A largely helical patch of protein that mixes charged side chains with nonpolar ones sets a binder a delicate problem: covering the nonpolar groups pays only if the polar groups beside them keep their water or find new partners. Here the patch belonged to a BolA family transcriptional regulator from a Rhodobiaceae bacterium, and the binder was a nanobody. Every structure and binding outcome below came from computational prediction, and none was measured.

Target sequence: MTQVCQIIEQKLRDTYTPQYLHISDESHLHAGHSGARPEGETHFRVHMVAALFDAMNRIDRQRHVLDCLADELQGPVHALALKLQSPKEAEKT

Starting nanobody: QVQLQESGGGLVQPGGSLRLSCAASGSISDFYSLGWYRQPPGKQREWVATIDSGGRPYYADSVKGRFAISRDNAKNTVYLQMNDLKPEDTAVYYCNAQGSRRGSWGQGTQVTVSS

Backbone model:
């Protein structure tokens, strides 16, 4: 696990206490494109299930996570792909 | 960016009660998420409770039935009533507000539950 990924995971677990959290570094899929770096850790996919999201519509969930990870987005992280579900929504799939 | 100030923490015996307050420097009616989090000693910060703009409360399973979150928009204050406190509730408690701009955290207030 890399330092940027560890920071993201820690912040998400601290803020959301998720029932499910999966983070993948997808930087290799963007190699040679604008925003990619040789070190990787520029493009992440996050799938998170958290009870807190019952309190939010989908737009507010995304805004909350972007606010949580604002420092990383201003730094090494170029893109986040987010799948953010409540436990009830996760049970339907 | 709004500033948040927690108060009301302290030392309490198991089974006791405390009420935490979080005073905001501006209107809280503009935030879609107002909440309480806690960081137990040596552990990661964890979510405790949230109240939405319509006043609907949400709770983590570990505190449901014992804690009650509320808001007073006229006083720009969020409250956390904590009842039936247990040693496991010992933590620094933080207030968080999220809106259309970057979110805000308070500096925290210590709650210690010990005999």
């Amino acid at each position: 696990m890399t330092q940027v990924c560890q920071i993201i995971e820690q912040k998400l677990r601290d803020t959301y206490t998720p029932q499910y959290l999966h983070i993948s570094d997808e930087s290799h899929l963007h190699a040679g494109h604008s925003g990619a770096r040789p070190e990787g850790e520029t493009h992440f996919r996050v799938h998170m299930v958290a009870a807190l999201f019952d309190a939010m519509n989908r737009i507010d969930r995304q805004r909350h996570v972007l606010d949580c990870l604002a420092d990383e987005l201003q730094g090494p992280v170029h893109a986040l792909a987010l799948k953010l579900q409540s436990p009830k929504e996760a049970e339907k799939t | 960016q709004v500033q948040l100030q927690e108060s009301g923490g302290g030392l309490v015996q198991p089974g006791g009660s405390l009420r935490l307050s979080c005073a905001a420097s501006g209107s809280i009616s503009d935030f879609y998420s107002l909440g309480w989090y806690r960081q137990p000693p040596g552990k990661q910060r964890e979510w405790v409770a949230t109240i939405d703009s319509g006043g609907r409360p949400y709770y983590a399973d570990s505190v449901k039935g014992r804690f009650a979150i509320s808001r007073d928009n006229a006083k720009n204050t969020v409250y956390l009533q904590m009842n039936d406190l247990k040693p496991e509730d010992t933590a620094v408690y933080y207030c968080n507000a999220q809106g259309s701009r970057r979110g805000s955290w308070g500096q925290g207030t210590q709650v210690t539950v010990s005999s």

Residues are numbered sequentially along each chain, without an antibody numbering scheme. The starting design, which had no reliable placement on the target, served as the first running best.

D52F, in the binder's CDR2 loop, was predicted to be damaging. A small acidic side chain became a large aromatic one, but neither version docked convincingly, so no contact explained the loss.

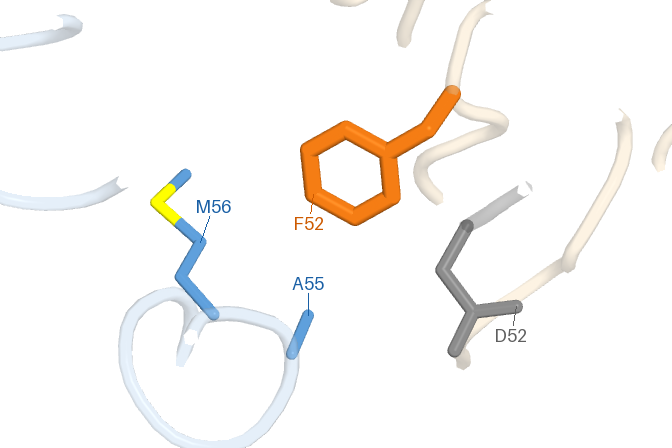
D52F beside target Ala55 and Met56, with the old side chain in gray, the new one in orange and target residues in blue. The close-ups each come from a single predicted structure, whose polar contacts are dashed; the text goes by what most predictions agree on, which may be fewer bonds.

The Y58S variant, also altered in CDR2, was predicted to bind more weakly. Serine kept a hydroxyl while giving up the ring, and the binder's position remained uncertain.

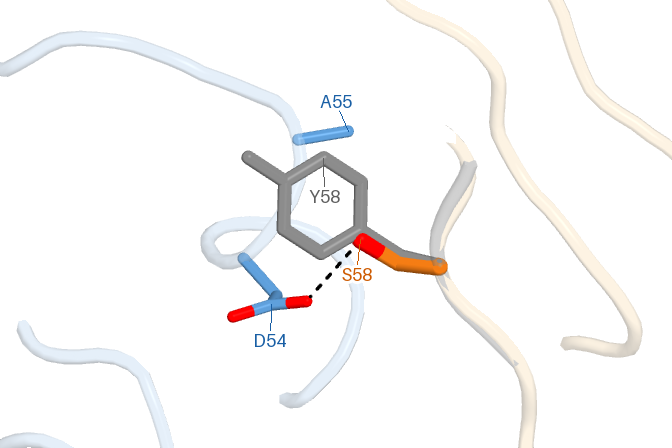
Y58S near target Asp54 and Ala55, with the old binder laid onto the new pose.

In CDR3, G103K was computed to be unfavorable. Lysine added positive charge and reduced backbone freedom, though without a settled pose neither effect could be blamed.

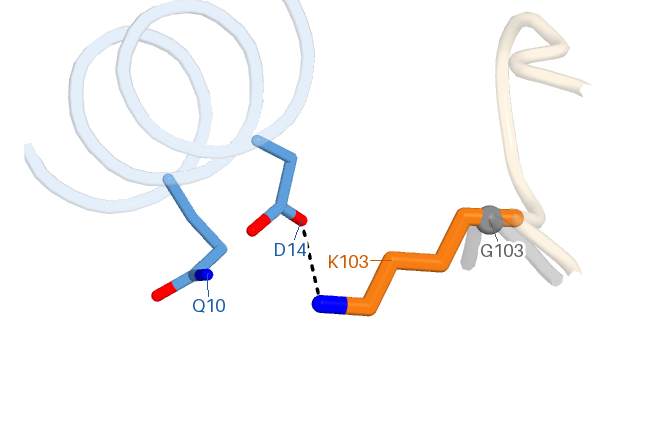
G103K near target Gln10 and Asp14, with the old binder superimposed on the new pose.

Q98K, another CDR3 change, was predicted to destabilize the complex. It replaced a neutral amide with a long, positively charged side chain and produced no dependable interface to inspect.

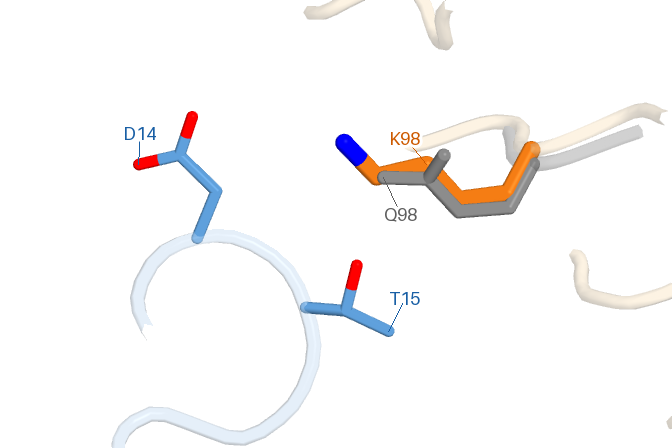
Q98K with target Asp14 and Thr15, the old binder overlaid on the new pose.

R101Q was predicted to be tolerated, leaving things about as they were. Removing this CDR3 charge did not settle the pose, and the change was not kept.

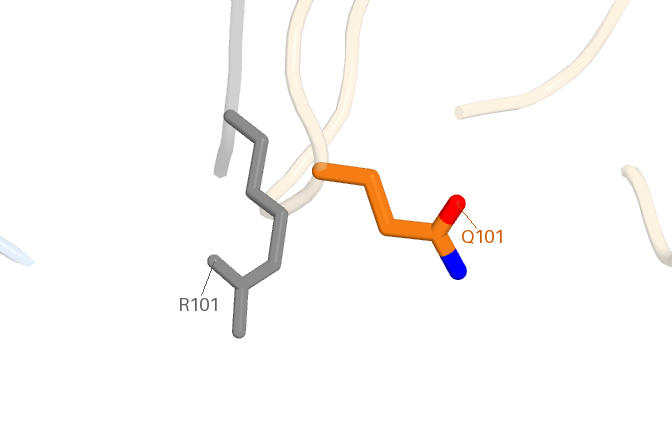
R101Q with the old binder laid onto the new pose and no target residue close enough to draw.

With T50W in CDR2, the nanobody was predicted to bind about as well as before. The much larger indole offered more surface for packing, yet docking stayed ambiguous and the threonine was retained.

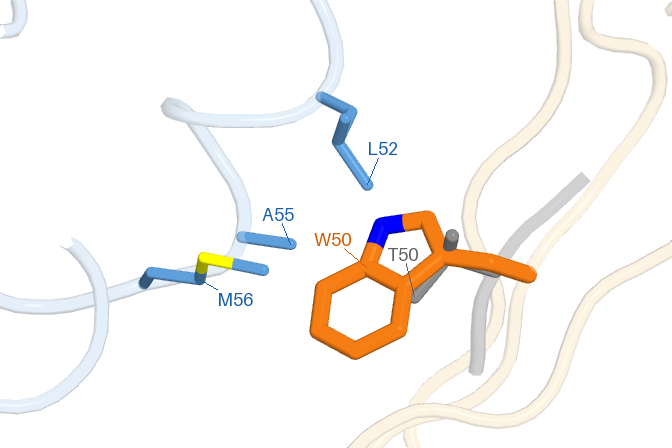
T50W beside target Leu52, Ala55 and Met56.

G99N was computed to be roughly neutral. The new CDR3 asparagine could in principle form hydrogen bonds, but it found no consistent partner on the target.

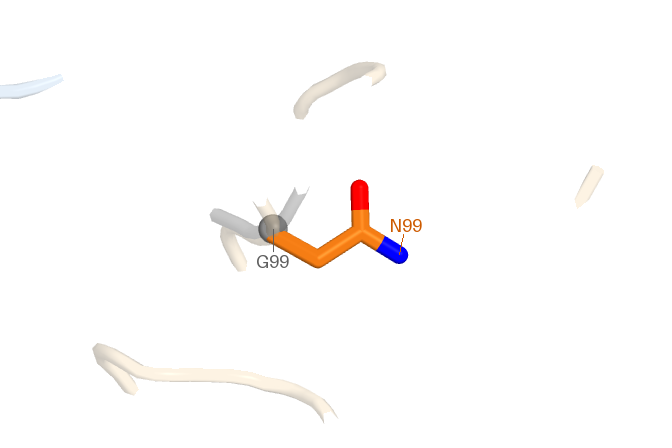
G99N with the old binder overlaid on the new pose and no target residue within drawing range.

The Y58D variant was predicted to bind worse. Like serine, aspartate put a small polar group at this CDR2 position, and again there was no trustworthy pose to interpret.

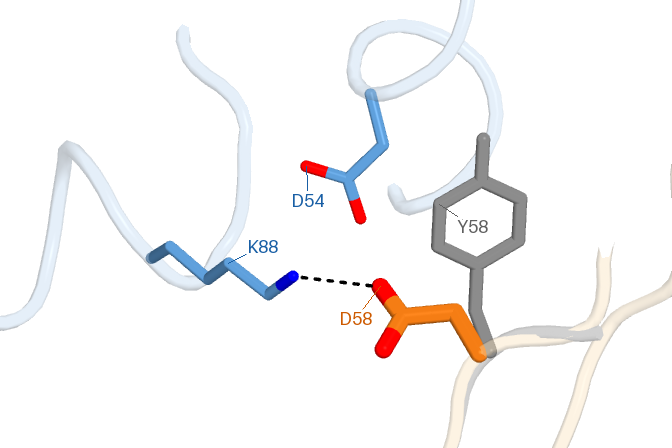
Y58D near target Asp54 and Lys88, with the old binder superimposed on the new pose.

R102I, in CDR3, was predicted to be tolerated without benefit. The nonpolar replacement made no lasting contact with the target, and the starting design was still the running best.

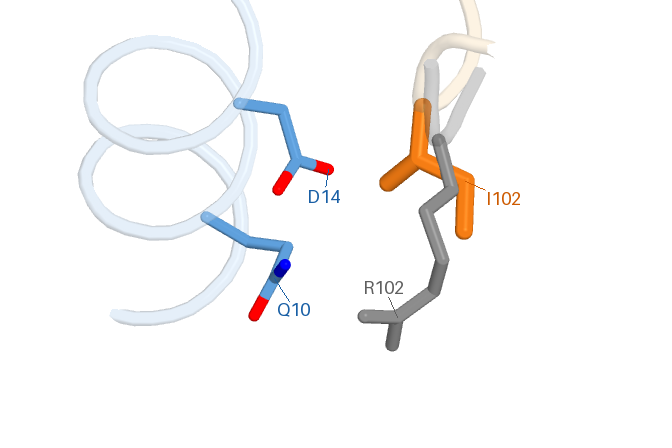
R102I near target Gln10 and Asp14, with the old binder laid onto the new pose.

The D52T/Y58V/Q98H variant was predicted to bind far more tightly and became the running best. A defined pose now appeared. In CDR2, Thr52 and Val58 both rested against target Ala55, while His98 in CDR3 lay against target His64.

Alanine presents only a methyl group, so compact, branched side chains plausibly suited it by letting the two backbones approach closely. Histidine, for its part, offers a flat ring that can both pack and hydrogen-bond. Because the three changes arrived together, this variant alone could not apportion the gain. All three were carried forward.

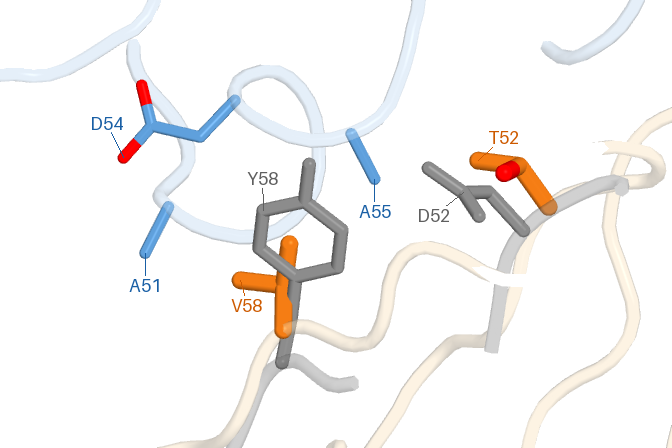
Y58V and D52T with target Ala51, Asp54 and Ala55.

S33R/R56Y/H98V, with a change in each CDR, was predicted to be severely damaging. In the running best, binder Ser33 had grazed target Met56 and His64, binder Arg56 had hydrogen-bonded to the backbone of target Asp54, and binder His98 had leaned on target His64. The variant lost its defined pose altogether. Crowding by the new arginine or loss of either of the latter two contacts might have been responsible, and all three changes were discarded.

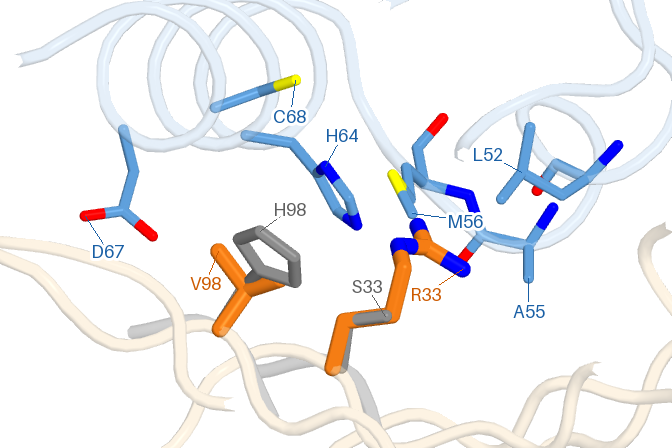
S33R and H98V laid onto the earlier design's pose, among target residues including Met56, His64 and Cys68.

V58Y, which restored the original CDR2 tyrosine, was computed to be highly unfavorable. Valine's contact with target Ala55 gave way to a binder that could no longer be placed reliably. This single reversal showed that the running best depended on Val58, which stayed. Tyrosine was probably too bulky for this pose. Since serine and aspartate had both fared worse than tyrosine in the starting design, small size alone seemed insufficient, and nonpolar character likely mattered too.

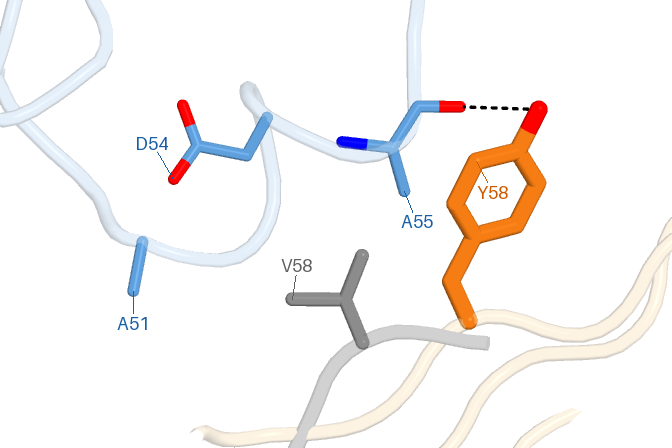
V58Y beside target Ala51, Asp54 and Ala55.

R102G was predicted to be advantageous and joined the running best. This CDR3 position only brushed target Asp67, both before and after. The new contacts arose in the binder's framework, where Gln44 met target Arg13 and Asp14, and Arg45 hydrogen-bonded to the backbone of target Asp14. Glycine may have let the loop relax and the framework settle closer. Isoleucine had also removed the charge, to no effect, which hinted at a role for size or flexibility, although that test preceded a defined pose.

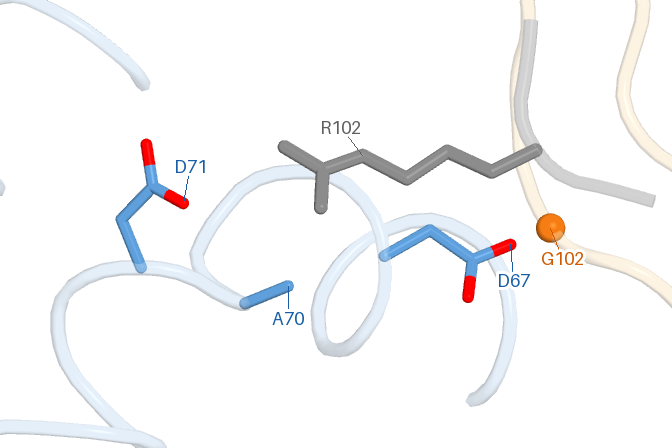
R102G with target Asp67, Ala70 and Asp71.

Y32F/T52A/G103D was predicted to destabilize the complex greatly. Tyr32, in CDR1, had packed against target Asp60, Arg63 and His64 while hydrogen-bonding to Asp67 and the His64 backbone. The variant adopted a different pose, with its Phe32 against target Asp14. Binder position 52 lost its contact with target Ala55, and position 103 lost its light touch on target Asp67. The missing hydroxyl, the reduced packing and a new negative charge near an aspartate were all plausible causes, and none of the changes was kept.

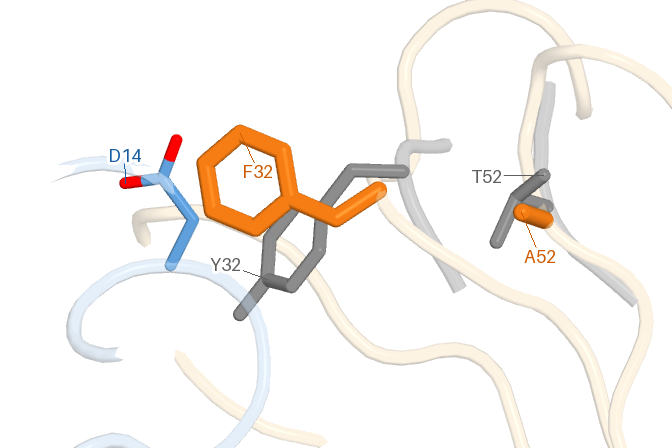
Y32F and T52A with target Asp14, the old binder overlaid on the new pose.

With Y32W alone, the nanobody was predicted to bind much more weakly. Of tyrosine's target partners, tryptophan kept only Arg63, and the hydrogen bonds disappeared. Binder Gln44 also came away from target Arg13 and Asp14. An aromatic ring was evidently not enough here: the larger indole probably could reproduce neither tyrosine's fit nor its hydrogen bonding. Tyr32 remained.

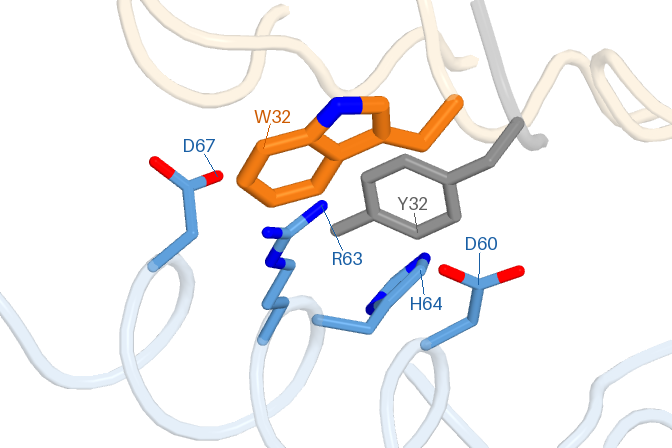
Y32W among target Asp60, Arg63, His64 and Asp67.

The Y32F/R56T/G102E variant was predicted to bind far worse. Binder Phe32 still lay against target Arg63 and His64 but made no hydrogen bonds. Binder Arg56 had held target Asp54 through packing, a salt bridge and a hydrogen bond to its backbone, whereas threonine merely rested on target Ala55. Binder Glu102 found no steady partner, and the framework contacts of Gln44 and Arg45 were lost. Stripping polar partners from the target's aspartates may have been costly, but no single change could be held responsible. The running best stood.

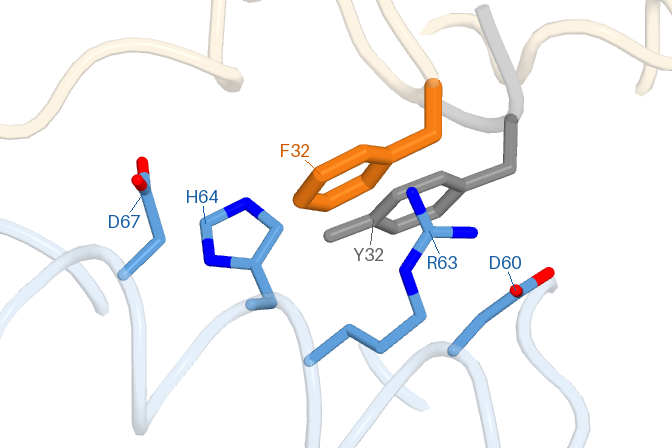
Y32F among target Asp60, Arg63, His64 and Asp67.

T52I, in CDR2, was predicted to stabilize the complex and was kept. The pose shifted, and the side chain's partner changed from target Ala55 to Met56. Binder Ser33 gained a hydrogen bond to target His64, while binder Tyr32 and Tyr37 gained packing against target Asp67 and Thr17, respectively. In exchange, Tyr32 gave up target Asp60 and its bond to the His64 backbone, and binder Gln44 left target Arg13.

Isoleucine retains threonine's branching but is longer and wholly nonpolar, a plausible match for methionine. The earlier loss with phenylalanine, albeit in the starting design, suggested that shape mattered as well as hydrophobicity.

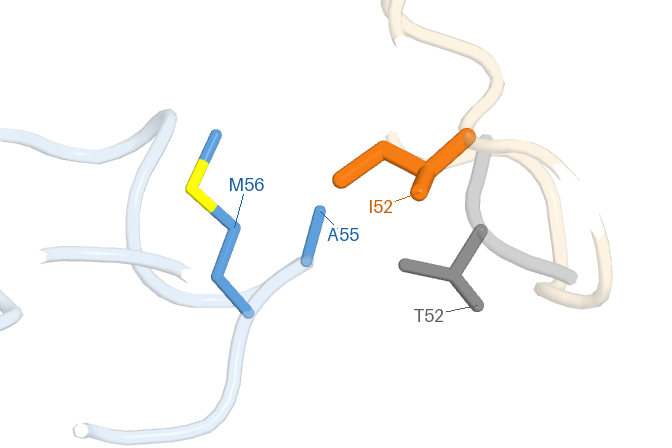
T52I beside target Ala55 and Met56.

This variant was the best overall and differed from the start by D52I/Y58V/Q98H/R102G. It was predicted to bind far better than the starting nanobody, with moderate confidence in the modelled interface.

Final nanobody: QVQLQESGGGLVQPGGSLRLSCAASGSISDFYSLGWYRQPPGKQREWVATIISGGRPVYADSVKGRFAISRDNAKNTVYLQMNDLKPEDTAVYYCNAHGSRGGSWGQGTQVTVSS

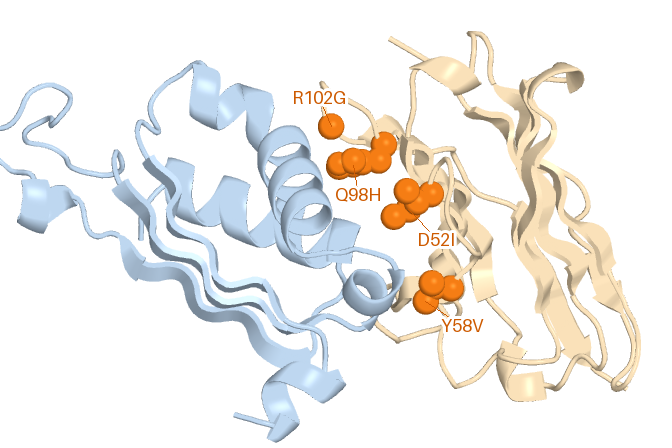
The whole final complex, with the target in pale blue, the binder in pale orange and side chains that differ from the start as orange spheres.

Taken together, the predictions favored compact nonpolar side chains in CDR2, with Ile52 against target Met56 and Val58 against target Asp54 and Ala55, alongside Thr50 on target Leu52. Around target His64 and Asp67, they favored groups able to hydrogen-bond. Binder Tyr32 packed along that helix and bonded to Asp67, while binder Ser33 and His98 bonded to His64, with His98 also touching target Cys68. At binder position 102 they preferred glycine, whose backbone bonded to that of target Asp67. The framework completed the interface, though these positions were never varied: Tyr37 met target Thr15 and Thr17, Trp47 met target Thr17, Ala51 and Leu52, and Trp105 met target Asp14.

The predictions argued most clearly against tyrosine at binder position 58 and tryptophan at 32. More tentatively, they disfavored small polar residues at 58, phenylalanine at 52, lysine at 98 or 103, and combinations that removed the hydrogen-bonding groups of Tyr32, Arg56 or His98 or placed acidic side chains at 102 or 103.